A binder at this site had to cover a greasy stretch of β-strands, rich in phenylalanine, valine and leucine, while accommodating the arginines and polar loop residues around it. The target was an organic solvent tolerance-like N-terminal domain-containing protein from Entotheonella, possibly just one domain of it, and the binder was a nanobody.

Target sequence: MTFDRQTQTFLFQERVRVRRCDMTILCDRLRVFNDSAGQHVERLLFTGNVRMEQGARRVTAERAEYFDAEQKLILTGNPKAWDIEEQNELTGEEIVVFLEEDKMFVKQAHVRFHPRQQPSESP

Starting nanobody: QVQLVETGGGLVQAGGSLRLSCAASGSTSSLYATGWFRQAPGKEREFVATIYRHFDITYYADSVKGRFTISRDNGKNMVYLQMHSLKPEDTAIYYCAAAIRAAGGLAEEYDYWGQGTQVTVSS

A model of the two together, with the target as the first chain:
């Protein structure tokens, strides 16, 4: 971990794992951006092999950015989302997760359907 | 004002385990970070580990990485230091410390301190 007091930023490297409630985010590098007083986090930047897990939901991307004021996470760089119990994969240019509302929005979404070769149980 | 009280110190044989607890009271919602420092006789106080409010990010001194785990409860009123594979060089007074601003591994960055708890590791 590197802490720069002038810019009020942290840098965490190598096998970064962070948690919020039932959500876990893994990445290679994390930058933490605080306000000028160093009292509040304004933004987090996750880069390198970003993976998010929340229950059955999985999201991968090259980059994710957390904005504290909006309580949202924006994933970019070939973002992909799926549930481990479902056959569909959502992709797009950008995936936005609103953390307070537990909602996910995908900009320019594309769905890749993976049909099962055998009948599945009804949901 | 924040008050910090450490418990769980004691005498343990090398290779053993201990869990330290830090109970925080007062204006704990203002805390950015809570962590542990230690001071061996005749040595300067040294950083052990810190846990940050946002995403439960953790940071460890190299000397304890892989052996110690810092964690907190859901209420943010308790911070724990789980110590495994203890060595005689881990013998020290362990202090709980808390910061209202972003803080790294420097003791002067921390605003509140407990009275300390003795950990003694016998060979």
């Amino acid at each position: 971990m590197t802490f720069d007091r002038q810019t009020q930023t942290f840098l965490f490297q190598e096998r970064v794992r962070v948690r919020r409630c039932d959500m876990t985010i893994l990445c290679d590098r994390l930058r933490v951006f605080n306000d000028s007083a160093g009292q509040h986090v304004e933004r987090l930047l996750f880069t390198g092999n970003v993976r998010m897990e929340q229950g059955a939901r999985r999201v991968t991307a090259e980059r994710a950015e957390y904005f504290d004021a909006e309580q949202k996470l924006i994933l970019t760089g070939n973002p992909k989302a799926w549930d481990i119990e479902e056959q569909n994969e959502l992709t797009g240019e950008e995936i936005v997760v609103f953390l307070e509302e537990d909602k996910m929005f995908v900009k320019q979404a594309h769905v890749r359907f993976h049909p099962r070769q055998q009948p599945s149980e009804s949901p | 004002q924040v008050q910090l009280v450490e418990t769980g110190g004691g005498l343990v044989q090398a290779g053993g385990s201990l869990r330290l607890s830090c109970a925080a009271s007062g204006s704990t919602s203002s805390l950015y970070a809570t962590g542990w420092f230690r001071q061996a006789p005749g040595k300067e106080r040294e950083f052990v580990a810190t846990i940050y409010r946002h995403f439960d990010i953790t940071y460890y001194a190299d000397s304890v990485k892989g052996r110690f785990t810092i964690s907190r409860d859901n209420g943010k009123n308790m911070v724990y230091l789980q110590m495994h594979s203890l060595k005689p060089e881990d013998t020290a007074i362990y202090y709980c410390a808390a910061a209202i601003r972003a803080a790294g591994g420097l003791a002067e960055e921390y605003d509140y301190w407990g009275q300390g708890t003795q950990v003694t590791v016998s060979s």

Numbering runs sequentially along each chain and follows no antibody scheme. Every structure and outcome here was computed, and none was confirmed by experiment. Each step made substitutions in the parent, the best nanobody so far, and was compared with it.

The first step was Tyr32→His in CDR1. The tyrosine lay against the target's Phe10, Asn34, Gln39 and Val41 and hydrogen-bonded to Asn34. The modelled interaction got much weaker, and the variant could not be placed reliably. Histidine's smaller, more polar ring probably could not both fill the space and reach Asn34.

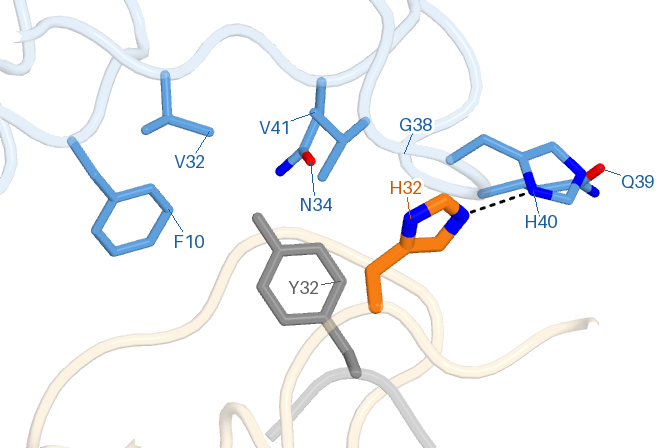
Tyr32→His near target Phe10, Asn34, Gln39 and Val41, with the old side chain gray, the new one orange and target residues blue. The close-ups each come from a single predicted structure, whose polar contacts are dashed; some don't hold up in repeat predictions, and the text doesn't count them.

Phe55→Leu changed a CDR2 residue that sat among the target's Val18, Arg19, Arg20, Leu44 and Tyr66, with a backbone-to-backbone hydrogen bond to Arg19. It came out far behind in the prediction, with an uncertain binding mode. Leucine is hydrophobic too, so the broad, flat ring seemed to matter.

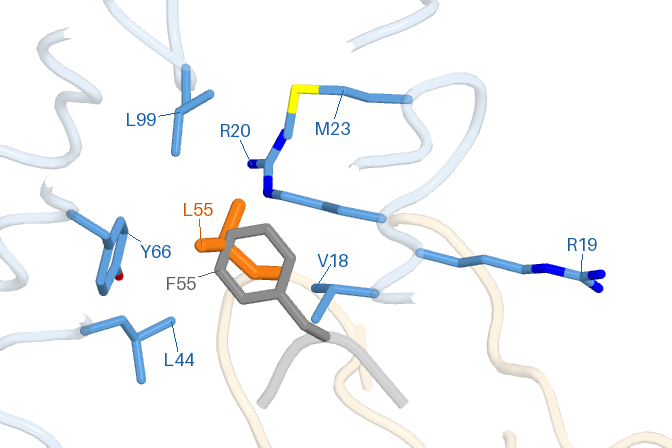
Phe55→Leu among target Val18, Arg19, Arg20, Leu44 and Tyr66.

Phe55→Gln put an amide in the same cluster. The modelled interface deteriorated sharply, and no dependable arrangement emerged. Burying a polar group beside the target's Val18 and Leu44 would likely cost hydration without repaying it.

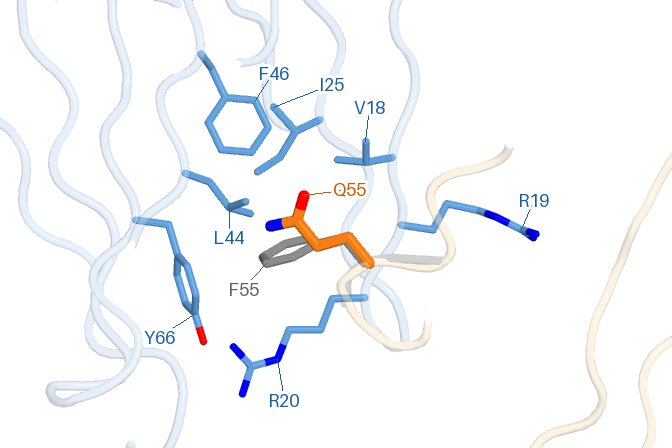
Phe55→Gln, laid onto the parent's pose, with target Val18, Arg19, Arg20, Leu44 and Tyr66.

In CDR3, Gly104→Tyr replaced a residue that only grazed the target's Met1 and Phe10. The variant ranked much lower and its position was unresolved. There may have been no room for a ring, or the loop may have needed glycine's flexibility.

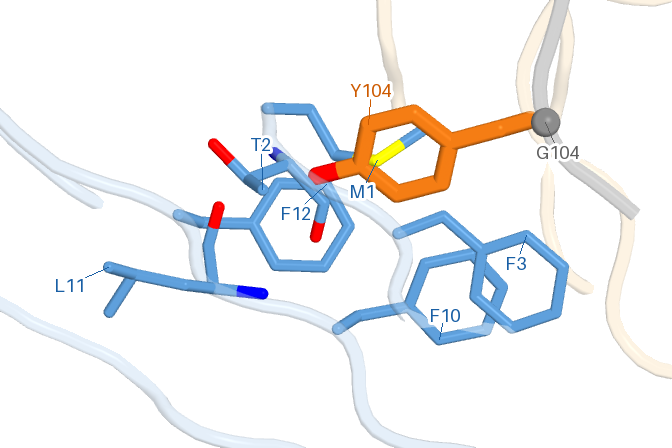
Gly104→Tyr, laid onto the parent's pose, near target Met1, Phe3, Phe10 and Phe12.

Tyr59→Leu removed a CDR2 ring resting on the target's Met1 and Phe12. The predicted interaction weakened greatly, leaving no trustworthy complex. Aromatic rings pair well with methionine and phenylalanine, and the shorter leucine perhaps fell short of them.

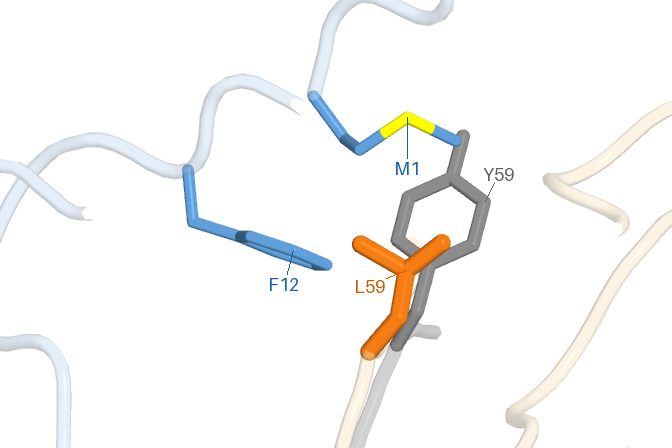
Tyr59→Leu beside target Met1 and Phe12.

Phe55→Pro returned to the ring between the target's Val18, Arg20 and Tyr66. It ranked lower, again without a reliable placement. Proline lacks both the aromatic surface and a backbone NH, though why it suffered less than leucine or glutamine was unclear.

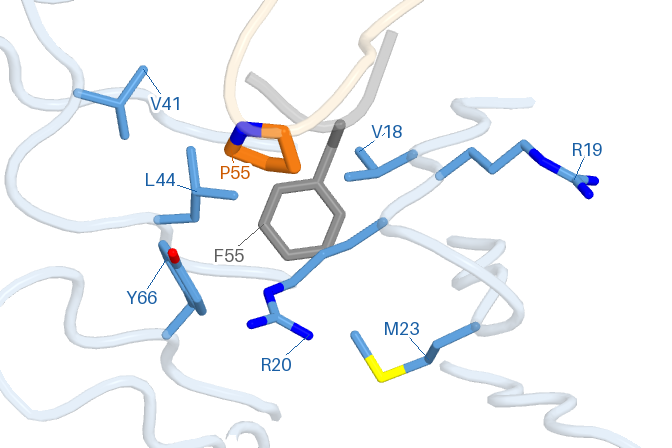
Phe55→Pro with target Val18, Arg19, Arg20, Leu44 and Tyr66.

His54→Ile/Phe55→Tyr altered that ring together with its neighbour, which touched the target's Val41. The pair fell far behind in the prediction, and the docking was uncertain. The added hydroxyl may have fitted poorly, but neither substitution was tested alone.

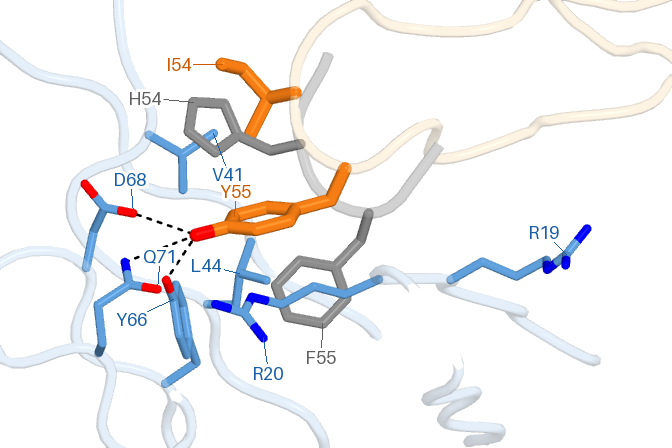
His54→Ile/Phe55→Tyr near target Arg19, Arg20, Val41, Leu44 and Tyr66.

Arg101→Val shortened a CDR3 side chain that lay along the target's Gly38 and Gln39. The modelled interface became much worse, with no well-defined pose. A short, branched residue presumably could not follow this loop as arginine did.

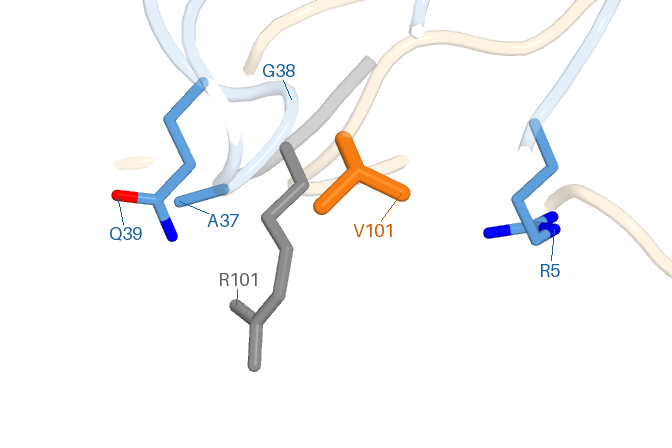
Arg101→Val by target Ala37, Gly38 and Gln39.

Glu109→Asp trimmed one methylene from a CDR3 residue that leaned on the target's Arg5 and formed a salt bridge with it. The modelled interaction got stronger, and this became the parent. Aspartate kept the salt bridge while giving up the other contact, possibly holding the charge in place with less flexibility to lose.

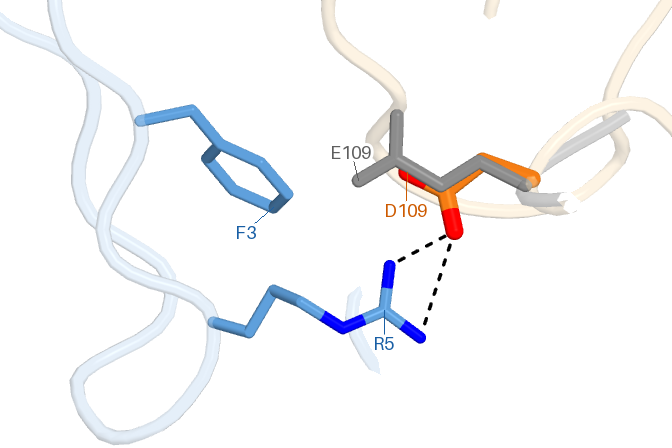
Glu109→Asp with target Arg5 and Phe3.

Next, His54→Tyr enlarged the CDR2 ring touching the target's Val41. It came out ahead in the prediction and was carried forward. Tyr54 contacted both His40 and Val41 of the target, while the binder's Phe55 gained Ile25 and lost its packing against Arg19. Either the wider contact or this resettling could have helped.

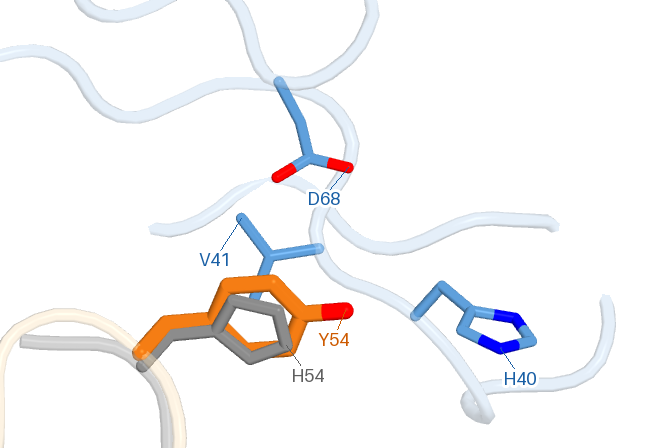
His54→Tyr beside target His40 and Val41.

Tyr32→Trp enlarged the CDR1 ring, which by then touched the target's His40 as well as Phe10, Asn34, Gln39 and Val41. The variant ranked far lower and could not be docked with confidence. Since a smaller ring had also done poorly, tyrosine's particular size and its hydroxyl bond to Asn34 seemed important.

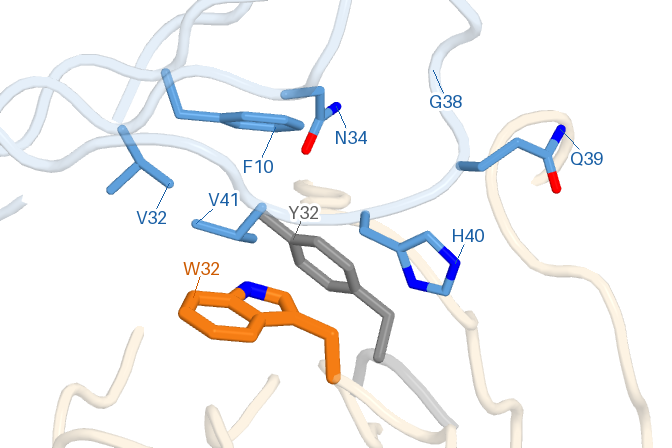
Tyr32→Trp among target Phe10, Asn34, Gln39, His40 and Val41.

Tyr32→Val/Arg101→Ser replaced that tyrosine along with the arginine, which in this parent hydrogen-bonded to the backbone of the target's Ala37 besides lining Gly38 and Gln39. The modelled interface deteriorated badly, and its geometry was uncertain. Both substitutions removed bulk beside the same target loop, so their shares could not be separated.

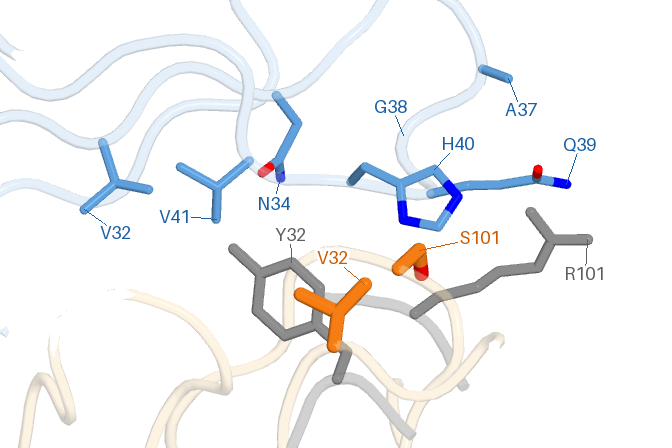
Tyr32→Val/Arg101→Ser near target Asn34, Ala37, Gly38, Gln39 and Val41.

Arg101→Gly removed the side chain that reached the target's Ala37, Gly38 and Gln39. The predicted interaction was far weaker. Glycine merely brushed Gly38 and Gln39, and the Ala37 bond was gone. As with valine, the loss suggested a need for arginine's length and hydrogen-bonding tip.

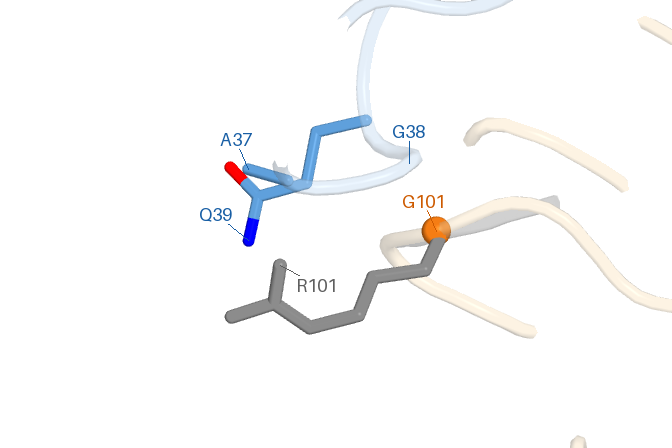
Arg101→Gly by target Ala37, Gly38 and Gln39.

Asp109→Ser neutralized the salt-bridge partner of the target's Arg5. This ranked much lower. Serine still hydrogen-bonded to Arg5, but the binder's Asp56 lost its backbone bond to the target's Arg19. A neutral hydrogen bond was apparently no replacement for the charge pair.

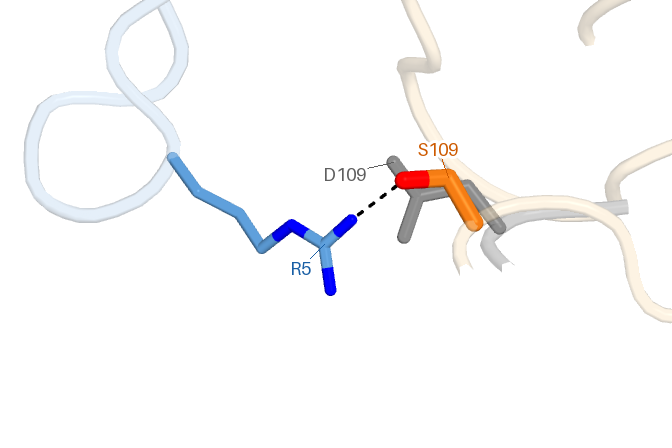
Asp109→Ser facing target Arg5.

Tyr54→Thr exchanged the ring touching the target's His40 and Val41 for a small, branched side chain. The modelled interaction was essentially unchanged, and the parent stayed. Thr54 kept only Val41, and the binder's Tyr32 also lost His40. This implied that neither a ring at 54 nor contact with His40 was essential.

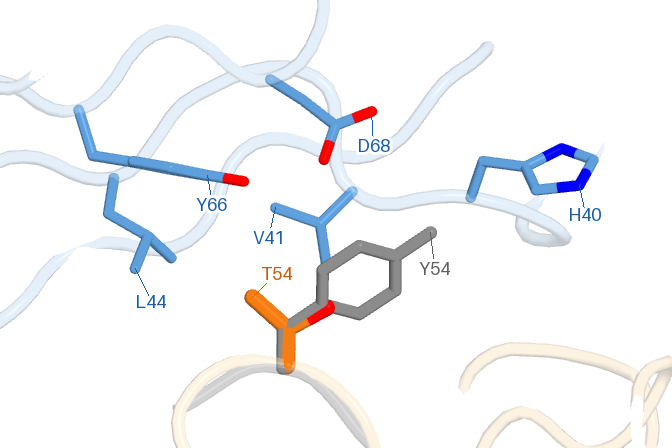
Tyr54→Thr near target His40, Val41 and Leu44.

Arg53→Tyr/Tyr54→Val changed the same ring plus a CDR2 arginine that only skimmed the target's Gln39 and His40. The modelled interface improved, and both substitutions were kept. Tyr53 made no consistent target contact, whereas Val54 touched Val41 and Leu44. The binder's Tyr52 regained the target's Phe12, and Tyr32 lost His40. Valine plausibly suited the two aliphatic partners, but the gain could not be assigned to either substitution alone.

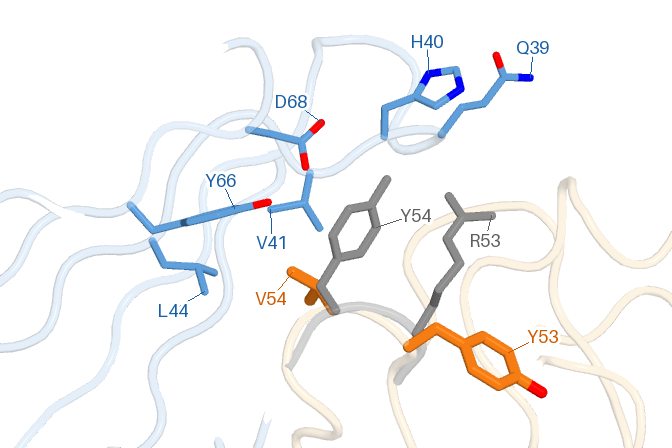
Arg53→Tyr/Tyr54→Val near target Gln39, His40, Val41 and Leu44.

That variant was the best overall. It differed from the start by Arg53→Tyr/His54→Val/Glu109→Asp, ranked far higher, and had a confidently predicted interface.

Final nanobody: QVQLVETGGGLVQAGGSLRLSCAASGSTSSLYATGWFRQAPGKEREFVATIYYVFDITYYADSVKGRFTISRDNGKNMVYLQMHSLKPEDTAIYYCAAAIRAAGGLAEDYDYWGQGTQVTVSS

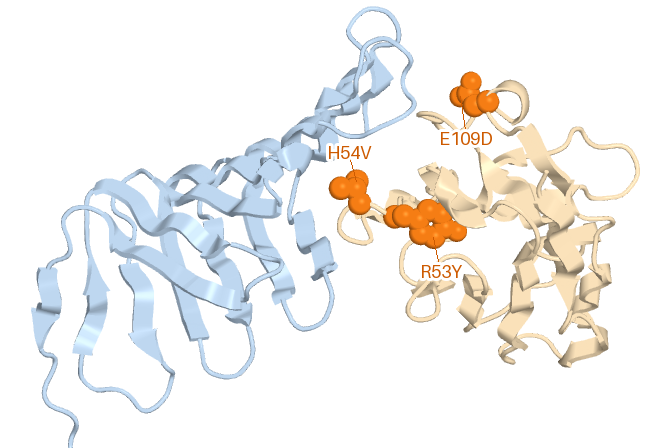
The whole final complex, with the target pale blue, the binder pale orange and the side chains that differ from the start as orange spheres.

For this target, the predictions favored three aromatic anchors on the binder: Tyr32 against Phe10 and Val41 with a hydrogen bond to Asn34, Phe55 among Val18, Arg20, Ile25, Leu44 and Tyr66, and Tyr59 on Met1. They also favored the long Arg101 along the target's Ala37–Gln39 loop and an acid at 109 facing Arg5, with aspartate ahead of glutamate. The binder's Tyr52, Ile57 and Ala102 covered the target's phenylalanines, and Asp56 paired with Arg19, though these positions were never varied. Position 54 was more tolerant, accepting tyrosine, threonine or, alongside Tyr53, valine next to the target's Val41. The predictions argued against resizing or replacing the anchor rings, shortening Arg101, neutralizing position 109 and putting a bulky ring at Gly104.